# Fitting a minibinder to a plasmid antidote protein

A phenylalanine on one of the helices of the plasmid maintenance system antidote protein sits among other aromatic rings and scattered acidic side chains. This surface was the target for a 94-residue minibinder. Every structure and binding outcome here is a computed prediction, with no assay behind it.

Target sequence: MYVKIGDEIAFHPGECLEEFVESCRMTPYQLASKIGMDVDYVQGLIDGSQSVTKEFAKTMADHYGFADDGQFWLNLQETFDKKVGDRDV

Starting binder: GSLLEADLMVRASEEDGKIDVRLLGVTLSPPMAEEIRRAIKEAFGKVSLEEIRKRKEFALKLKDGREVEAEIISPLGEEPKSVLLLIRVRVPVD

Modelled complex:
Amino acid sequence: MYVKIGDEIAFHPGECLEEFVESCRMTPYQLASKIGMDVDYVQGLIDGSQSVTKEFAKTMADHYGFADDGQFWLNLQETFDKKVGDRDV
Amino acid sequence: GSLLEADLMVRASEEDGKIDVRLLGVTLSPPMAEEIRRAIKEAFGKVSLEEIRKRKEFALKLKDGREVEAEIISPLGEEPKSVLLLIRVRVPVD
């Protein structure tokens, strides 16, 4: 999911997560099982109804080697939240 | 100008003896993201996938000829013909 704001685009972190699972040849269900997280939460991230949490970021780092306890995921969420918040208040 | 530090999730894939590059989540504007993607593809086009897997840093050449430093901070996964990387870049913001 993404939101257009002026000439910029705000991607929900789920866009990246969907690309990640596809690149690893997994389904969202398989990812949730591998990292020990709720499948409804993982699917919610992908469809944009859920937000990245510190638990998700840390767990991804533990299983897949994202540096800095998965700060990459938290940064994507923060960027999305800021851009959506700037659109209309 | 100032420099913006950005982390990129990047997939590099080998197709017909050439390296293709896909960005998988960036906080950069679409024009800058496309410029960075092309610069990464150019840098990776001179090396094998095996060398990319072992590399810790590389230089990117922007459209205006400036070179910026890129660092591979986490290899995230690999398959025989592709590698998924977390890359940190510093890009101009003007």
């Amino acid at each position: 999911m993404y939101v257009k704001i002026g000439d910029e685009i705000a991607f929900h972190p789920g866009e990246c997560l969907e690309e990640f699972v596809e690149s690893c040849r997994m389904t969202p269900y398989q990812l949730a099982s591998k990292i020990g997280m709720d499948v409804d939460y993982v699917q919610g991230l992908i469809d944009g109804s859920q937000s990245v949490t510190k638990e998700f970021a840390k767990t991804m780092a533990d299983h897949y080697g994202f540096a800095d306890d998965g700060q990459f995921w938290l940064n994507l969420q923060e960027t999305f939240d800021k851009k959506v918040g700037d659109r209309d208040v | 100008g100032s420099l913006l530090e950005a982390d990129l999730m990047v997939r590099a894939s080998e197709e017909d003896g050439k390296i293709d590059v896909r960005l998988l989540g960036v906080t950069l504007s679409p024009p800058m993201a496309e410029e960075i993607r092309r610069a990464i593809k150019e840098a990776f086009g001179k090396v094998s996938l095996e060398e990319i897997r072992k590399r810790k840093e590389f230089a990117l050449k922007l459209k205006d000829g400036r070179e910026v430093e890129a660092e591979i901070i986490s290899p995230l996964g690999e398959e025989p013909k592709s590698v998924l990387l977390l890359i940190r870049v510093r890009v101009p913001v003007d």

At the start, the binder's Asp7, Met9 and Leu86 lay against that phenylalanine, target Phe72. Each step mutated the working design, meaning the best so far. Residues belong to the binder unless marked as the target's.

## Step 1

For Leu8 to Phe with Leu76 to Gln, the predicted binding outlook was strongly negative. Leu8 had grazed target Phe72, and Leu76 had rested on target Phe66. The variant had no reliable placement. A polar amide may suit that ring poorly, but either mutation could be responsible.

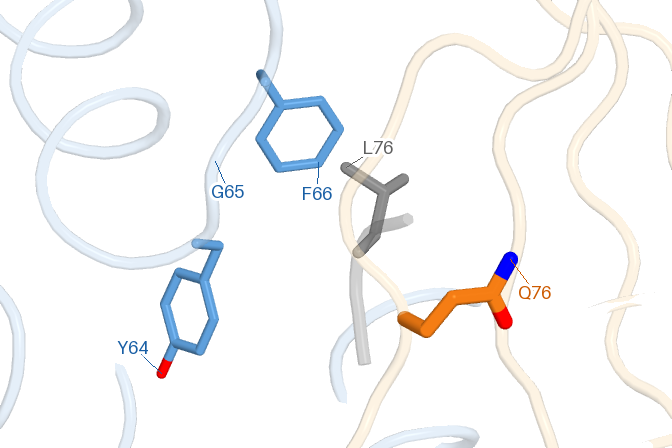
Leu76 to Gln near target Tyr64, Gly65 and Phe66, overlaid on the earlier pose, with the old side chain gray, the new orange and target residues blue. Dashes in these pictures mark polar contacts in a single prediction; the text follows the consensus of the predictions, so the two can differ.

## Step 2

Leu24 to Asp decreased predicted affinity. Leucine had leaned against target Glu19, so aspartate probably brought like charges together, though the resulting pose was uncertain.

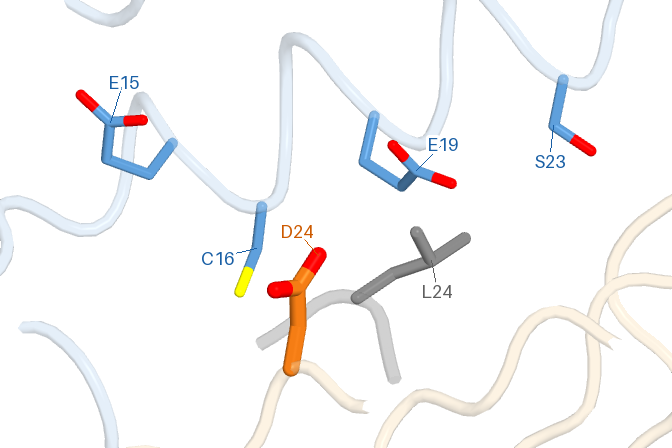
Leu24 to Asp near target Glu15, Cys16, Glu19 and Ser23.

## Step 3

Modelled affinity after Leu84 to Ile stood about level with the working design's. The pose shifted, and the side chain traded target Phe20 for target Ser23. A similar hydrocarbon seemed tolerable, but leucine stayed.

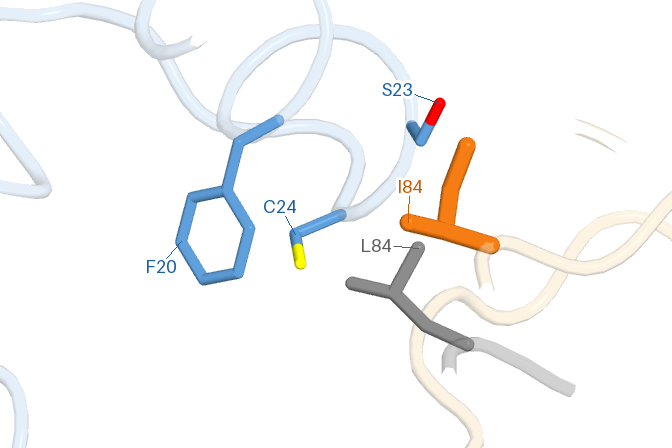
Leu84 to Ile near target Phe20, Ser23 and Cys24.

## Step 4

Leu85 to Ile made for a better predicted binder and was kept. Neither residue touched the target consistently, so contacts do not explain the gain. Isoleucine's preference for strands may have helped.

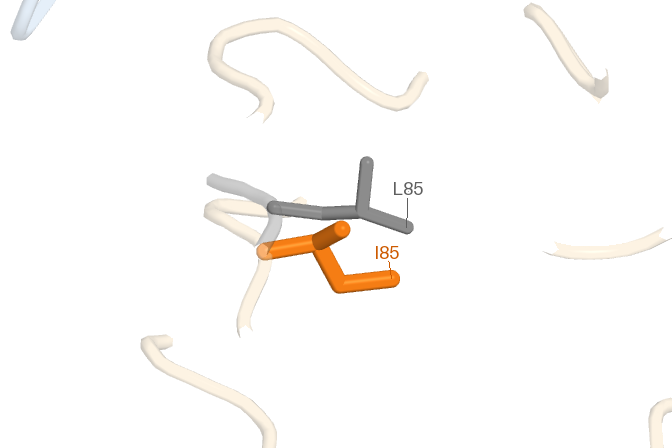
Leu85 to Ile, with no target residue close enough to draw.

## Step 5

With Arg22 to Phe and Arg88 to Phe in place, the binder was predicted to fall far behind the working design. The arginines had formed salt bridges with target Glu19 and Asp68, respectively. Phenylalanine cannot do that, which may be why no dependable pose emerged.

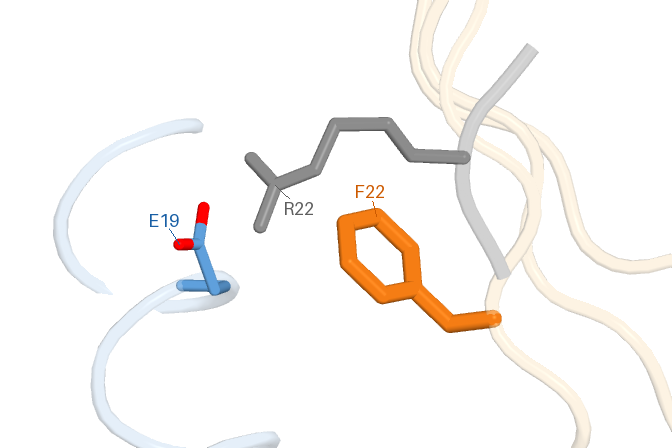
Arg22 to Phe near target Glu19, overlaid on the earlier pose.

## Step 6

For Gly25 to Leu with Glu79 to Asp, the computed outlook was negative. Where both old residues had made only glancing contact, Leu25 met target Phe11 and Leu76, and Asp79 formed a salt bridge with target Arg25. But the pose shifted and Met9 left target Phe66, Phe72 and Trp73, perhaps outweighing those gains.

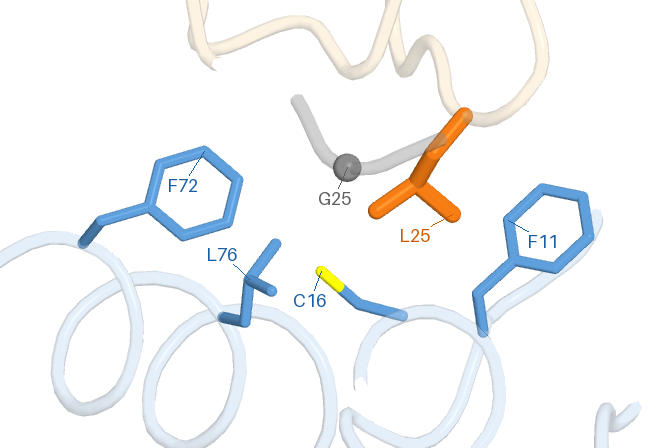
Gly25 to Leu near target Phe11, Cys16, Phe72 and Leu76.

## Step 7

Arg22 to Pro with Leu76 to Phe lowered expected affinity, and the placement became uncertain. Proline cannot keep the salt bridge to target Glu19 and tends to disrupt strands. Phenylalanine may also have crowded leucine's spot against target Phe20 and Phe66.

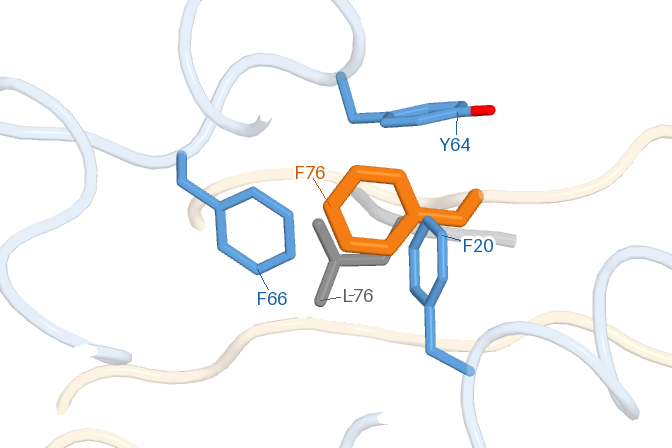
Leu76 to Phe near target Phe20, Tyr64 and Phe66.

## Step 8

After Ser74 to Lys and Glu79 to Val, predicted affinity stood below the working design's. Serine had hydrogen-bonded to the backbone of target Gly65 and Ala67, whereas lysine only brushed target Tyr64 and Gly65. Position 79 remained marginal, making the lost bonds the likelier cause.

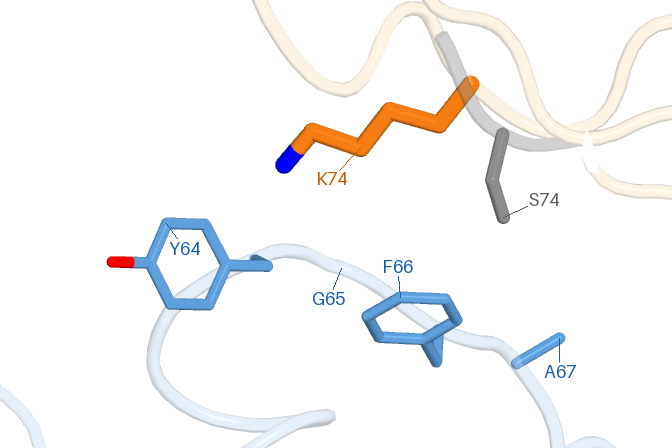
Ser74 to Lys near target Tyr64, Gly65, Phe66 and Ala67.

## Step 9

Leu76 to Met with Leu84 to Tyr made for a much worse predicted binder. Both leucines had pressed against target Phe20. Longer or bulkier replacements may not have fitted, but there was no trustworthy pose to check.

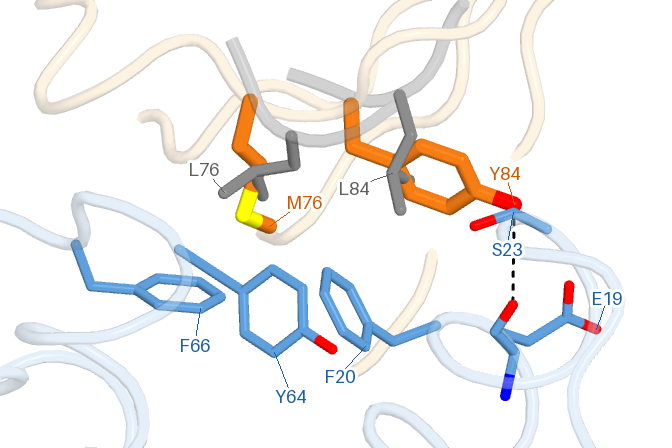
Leu76 to Met and Leu84 to Tyr near target Glu19, Phe20, Ser23, Tyr64 and Phe66.

## Step 10

With Asp7 to Asn and Leu84 to Phe, the binder was expected to underperform by a wide margin. Asparagine removed a like charge near target Asp68, yet no convincing pose emerged. As in step 9, a ring at 84 may have crowded target Phe20 and Ser23, though neither step isolated it.

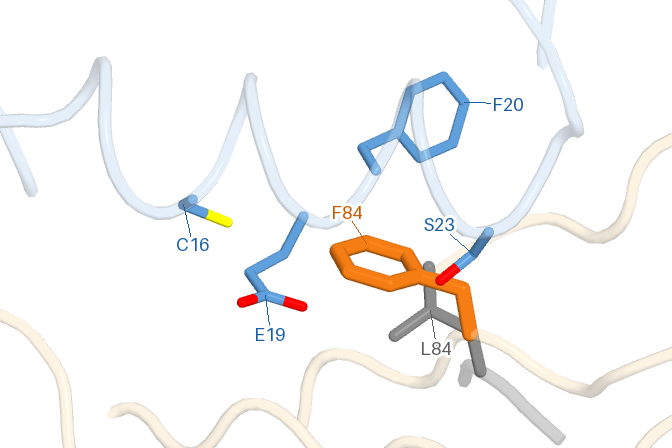
Leu84 to Phe near target Cys16, Glu19, Phe20 and Ser23.

## Step 11

For Val26 to Ser with Leu76 to Ile, the predicted outlook was positive, and both were carried forward. Ser26 kept valine's light touch on target Leu76 and also brushed target Phe11. Ile76 held target Phe20 but left target Phe66. In the shifted pose, Asp7 hydrogen-bonded to target Asn75 and Thr27 met target Leu76. This reseating may have helped, but neither mutation can be credited alone.

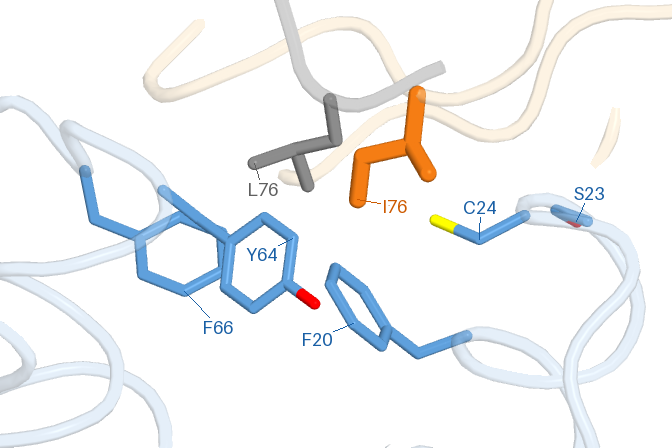
Leu76 to Ile near target Phe20, Ser23, Cys24, Tyr64 and Phe66.

## Step 12

Leu86 to Phe sharply decreased computed affinity. The ring kept leucine's partners, target Phe66 and Phe72, and added target Cys16 and Phe20. The extra contact does not explain the drop, though it could reflect crowding.

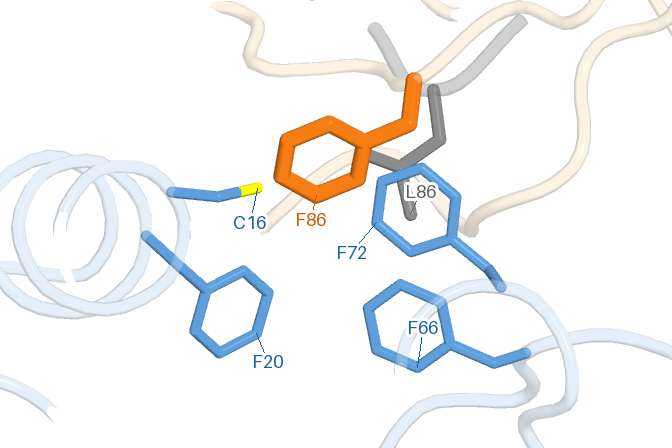
Leu86 to Phe near target Cys16, Phe20, Phe66 and Phe72.

## Step 13

After Asp7 to Glu and Glu57 to Pro, modelled affinity stood above the working design's, and both were retained. The longer Glu7 kept target Phe72 and the hydrogen bond to target Asn75, while escaping the like charge of target Asp68. As the pose shifted, Met9 regained target Phe66, and Arg11 swapped target Glu19 for target Ser23. Position 57 had no lasting target contact, but proline may have stiffened its loop.

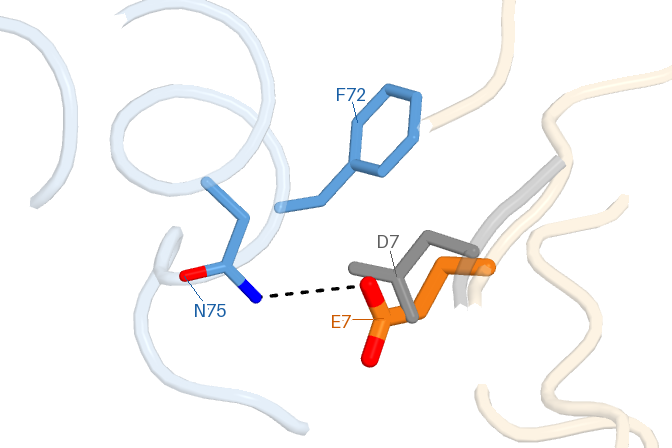
Asp7 to Glu near target Phe72 and Asn75.

## Step 14

Ser13 to Val with Pro75 to Ile made for a better predicted binder and became the working design. Neither old residue had engaged the target steadily. Val13 did not either, and Ile75 only skimmed target Tyr64, while neighboring Ile76 gained contact with target Phe20. Both new residues favor strands, so the benefit may have been structural.

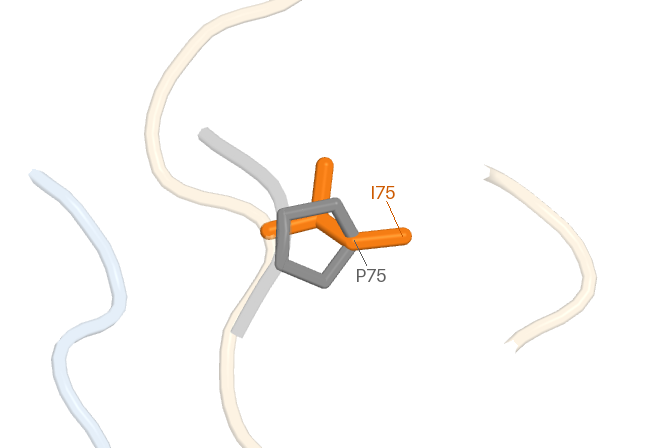
Pro75 to Ile, with no target residue close enough to draw.

## Step 15

With Ile76 to Lys, the binder was predicted to trail far behind. Isoleucine had nestled among target Phe20, Tyr64 and Phe66; lysine kept only the tyrosine. Ser74 also lost its bond to target Ala67. A charge probably suits this oily patch poorly.

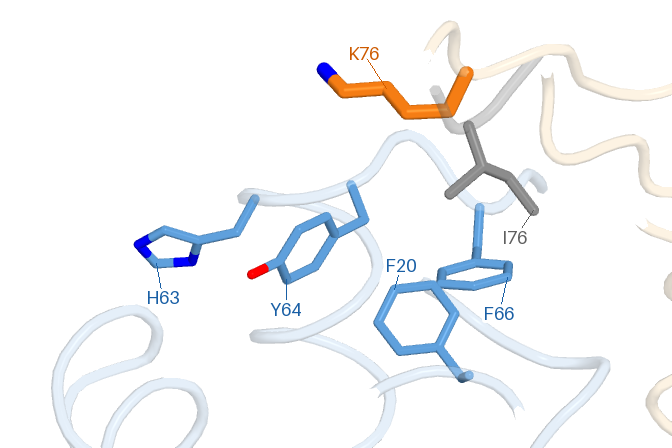
Ile76 to Lys near target Phe20, His63, Tyr64 and Phe66.

## Step 16

For Ser26 to Gly with Ile73 to Ser, the computed outlook was strongly negative. Position 26 exchanged target Phe11 for a backbone hydrogen bond to target Thr79. Position 73 moved from target Ala67 to target Phe66 and Phe72. Both smaller residues may have loosened their strands, and a hydroxyl may sit poorly against those rings.

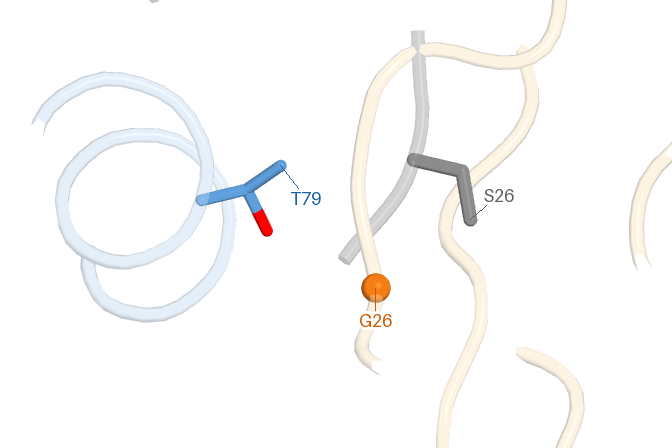
Ser26 to Gly near target Thr79, with the old binder overlaid on the new pose.

## Step 17

Glu7 to Lys greatly decreased predicted affinity. Lysine still lay against target Phe72 but lost the hydrogen bond to target Asn75, suggesting that an acceptor mattered here. Farther away, Thr27 left target Leu76 and Pro30 left target Ala10.

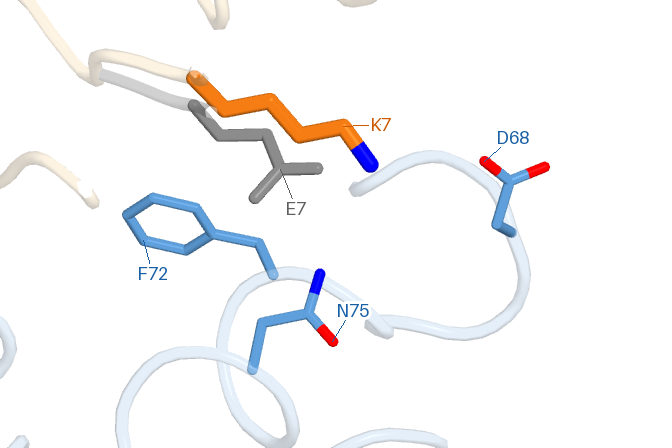
Glu7 to Lys near target Asp68, Phe72 and Asn75.

## Step 18

After Thr27 to Arg and Leu86 to Phe, expected affinity stood below the working design's. Position 27 left target Asn75 and Leu76 for target Thr79. Phe86 spread from target Phe72 onto target Phe20, Phe66 and Trp73, while the pose shifted and Met9 lost those phenylalanines. The ring may have displaced methionine, though arginine's share is unknown.

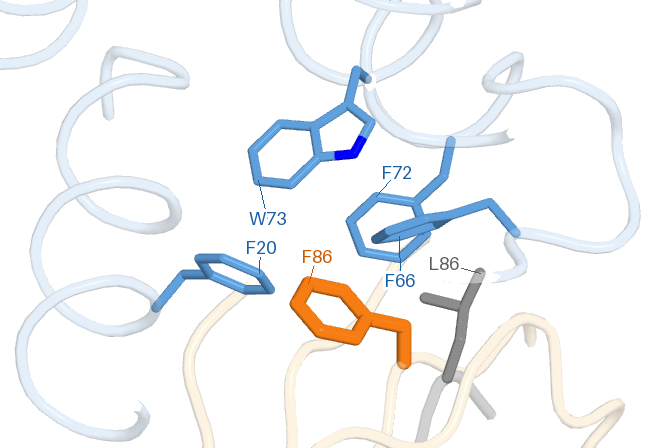
Leu86 to Phe near target Phe20, Phe66, Phe72 and Trp73.

## What this target wants

The best design came from step 14, with a confidently modelled interface and far better predicted binding than the start. It carried Glu7, Val13, Ser26, Pro57, Ile75, Ile76 and Ile85.

Final binder: GSLLEAELMVRAVEEDGKIDVRLLGSTLSPPMAEEIRRAIKEAFGKVSLEEIRKRKPFALKLKDGREVEAEIISIIGEEPKSVLILIRVRVPVD

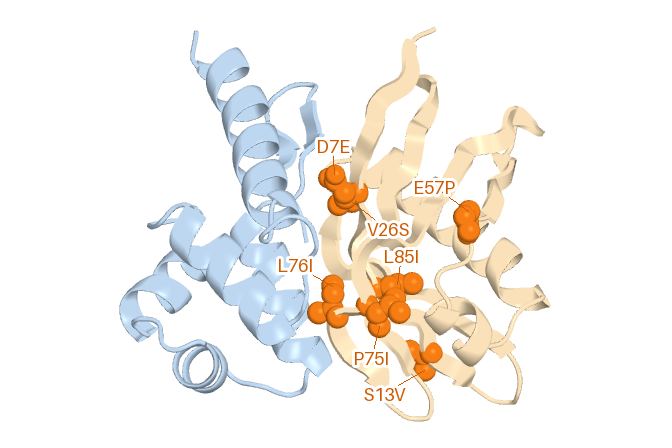
The final complex, with the target pale blue, the binder pale orange and side chains changed from the start as orange spheres.

The predictions favor medium-sized hydrophobic side chains against the target's aromatic cluster of Phe20, Tyr64, Phe66, Phe72 and Trp73: Met9, Ile76, Leu84 and Leu86. At the edges, they favor keeping Leu24 against target Glu19, Thr27 against target Leu76 and Pro30 against target Phe11.

Around that core, the favored polar partners are Glu7 for target Asn75, Arg11 for target Ser23, Ser74 for the backbone of target Ala67 and Arg88 for target Asp68. Strand-friendly residues at 13, 75 and 85 also accompanied gains.

The predictions argue against lysine at 7 or 76, aspartate at 24 and phenylalanine at 86. Less certainly, since these were tested only in pairs, they discourage replacing Arg22 or putting a ring at 84.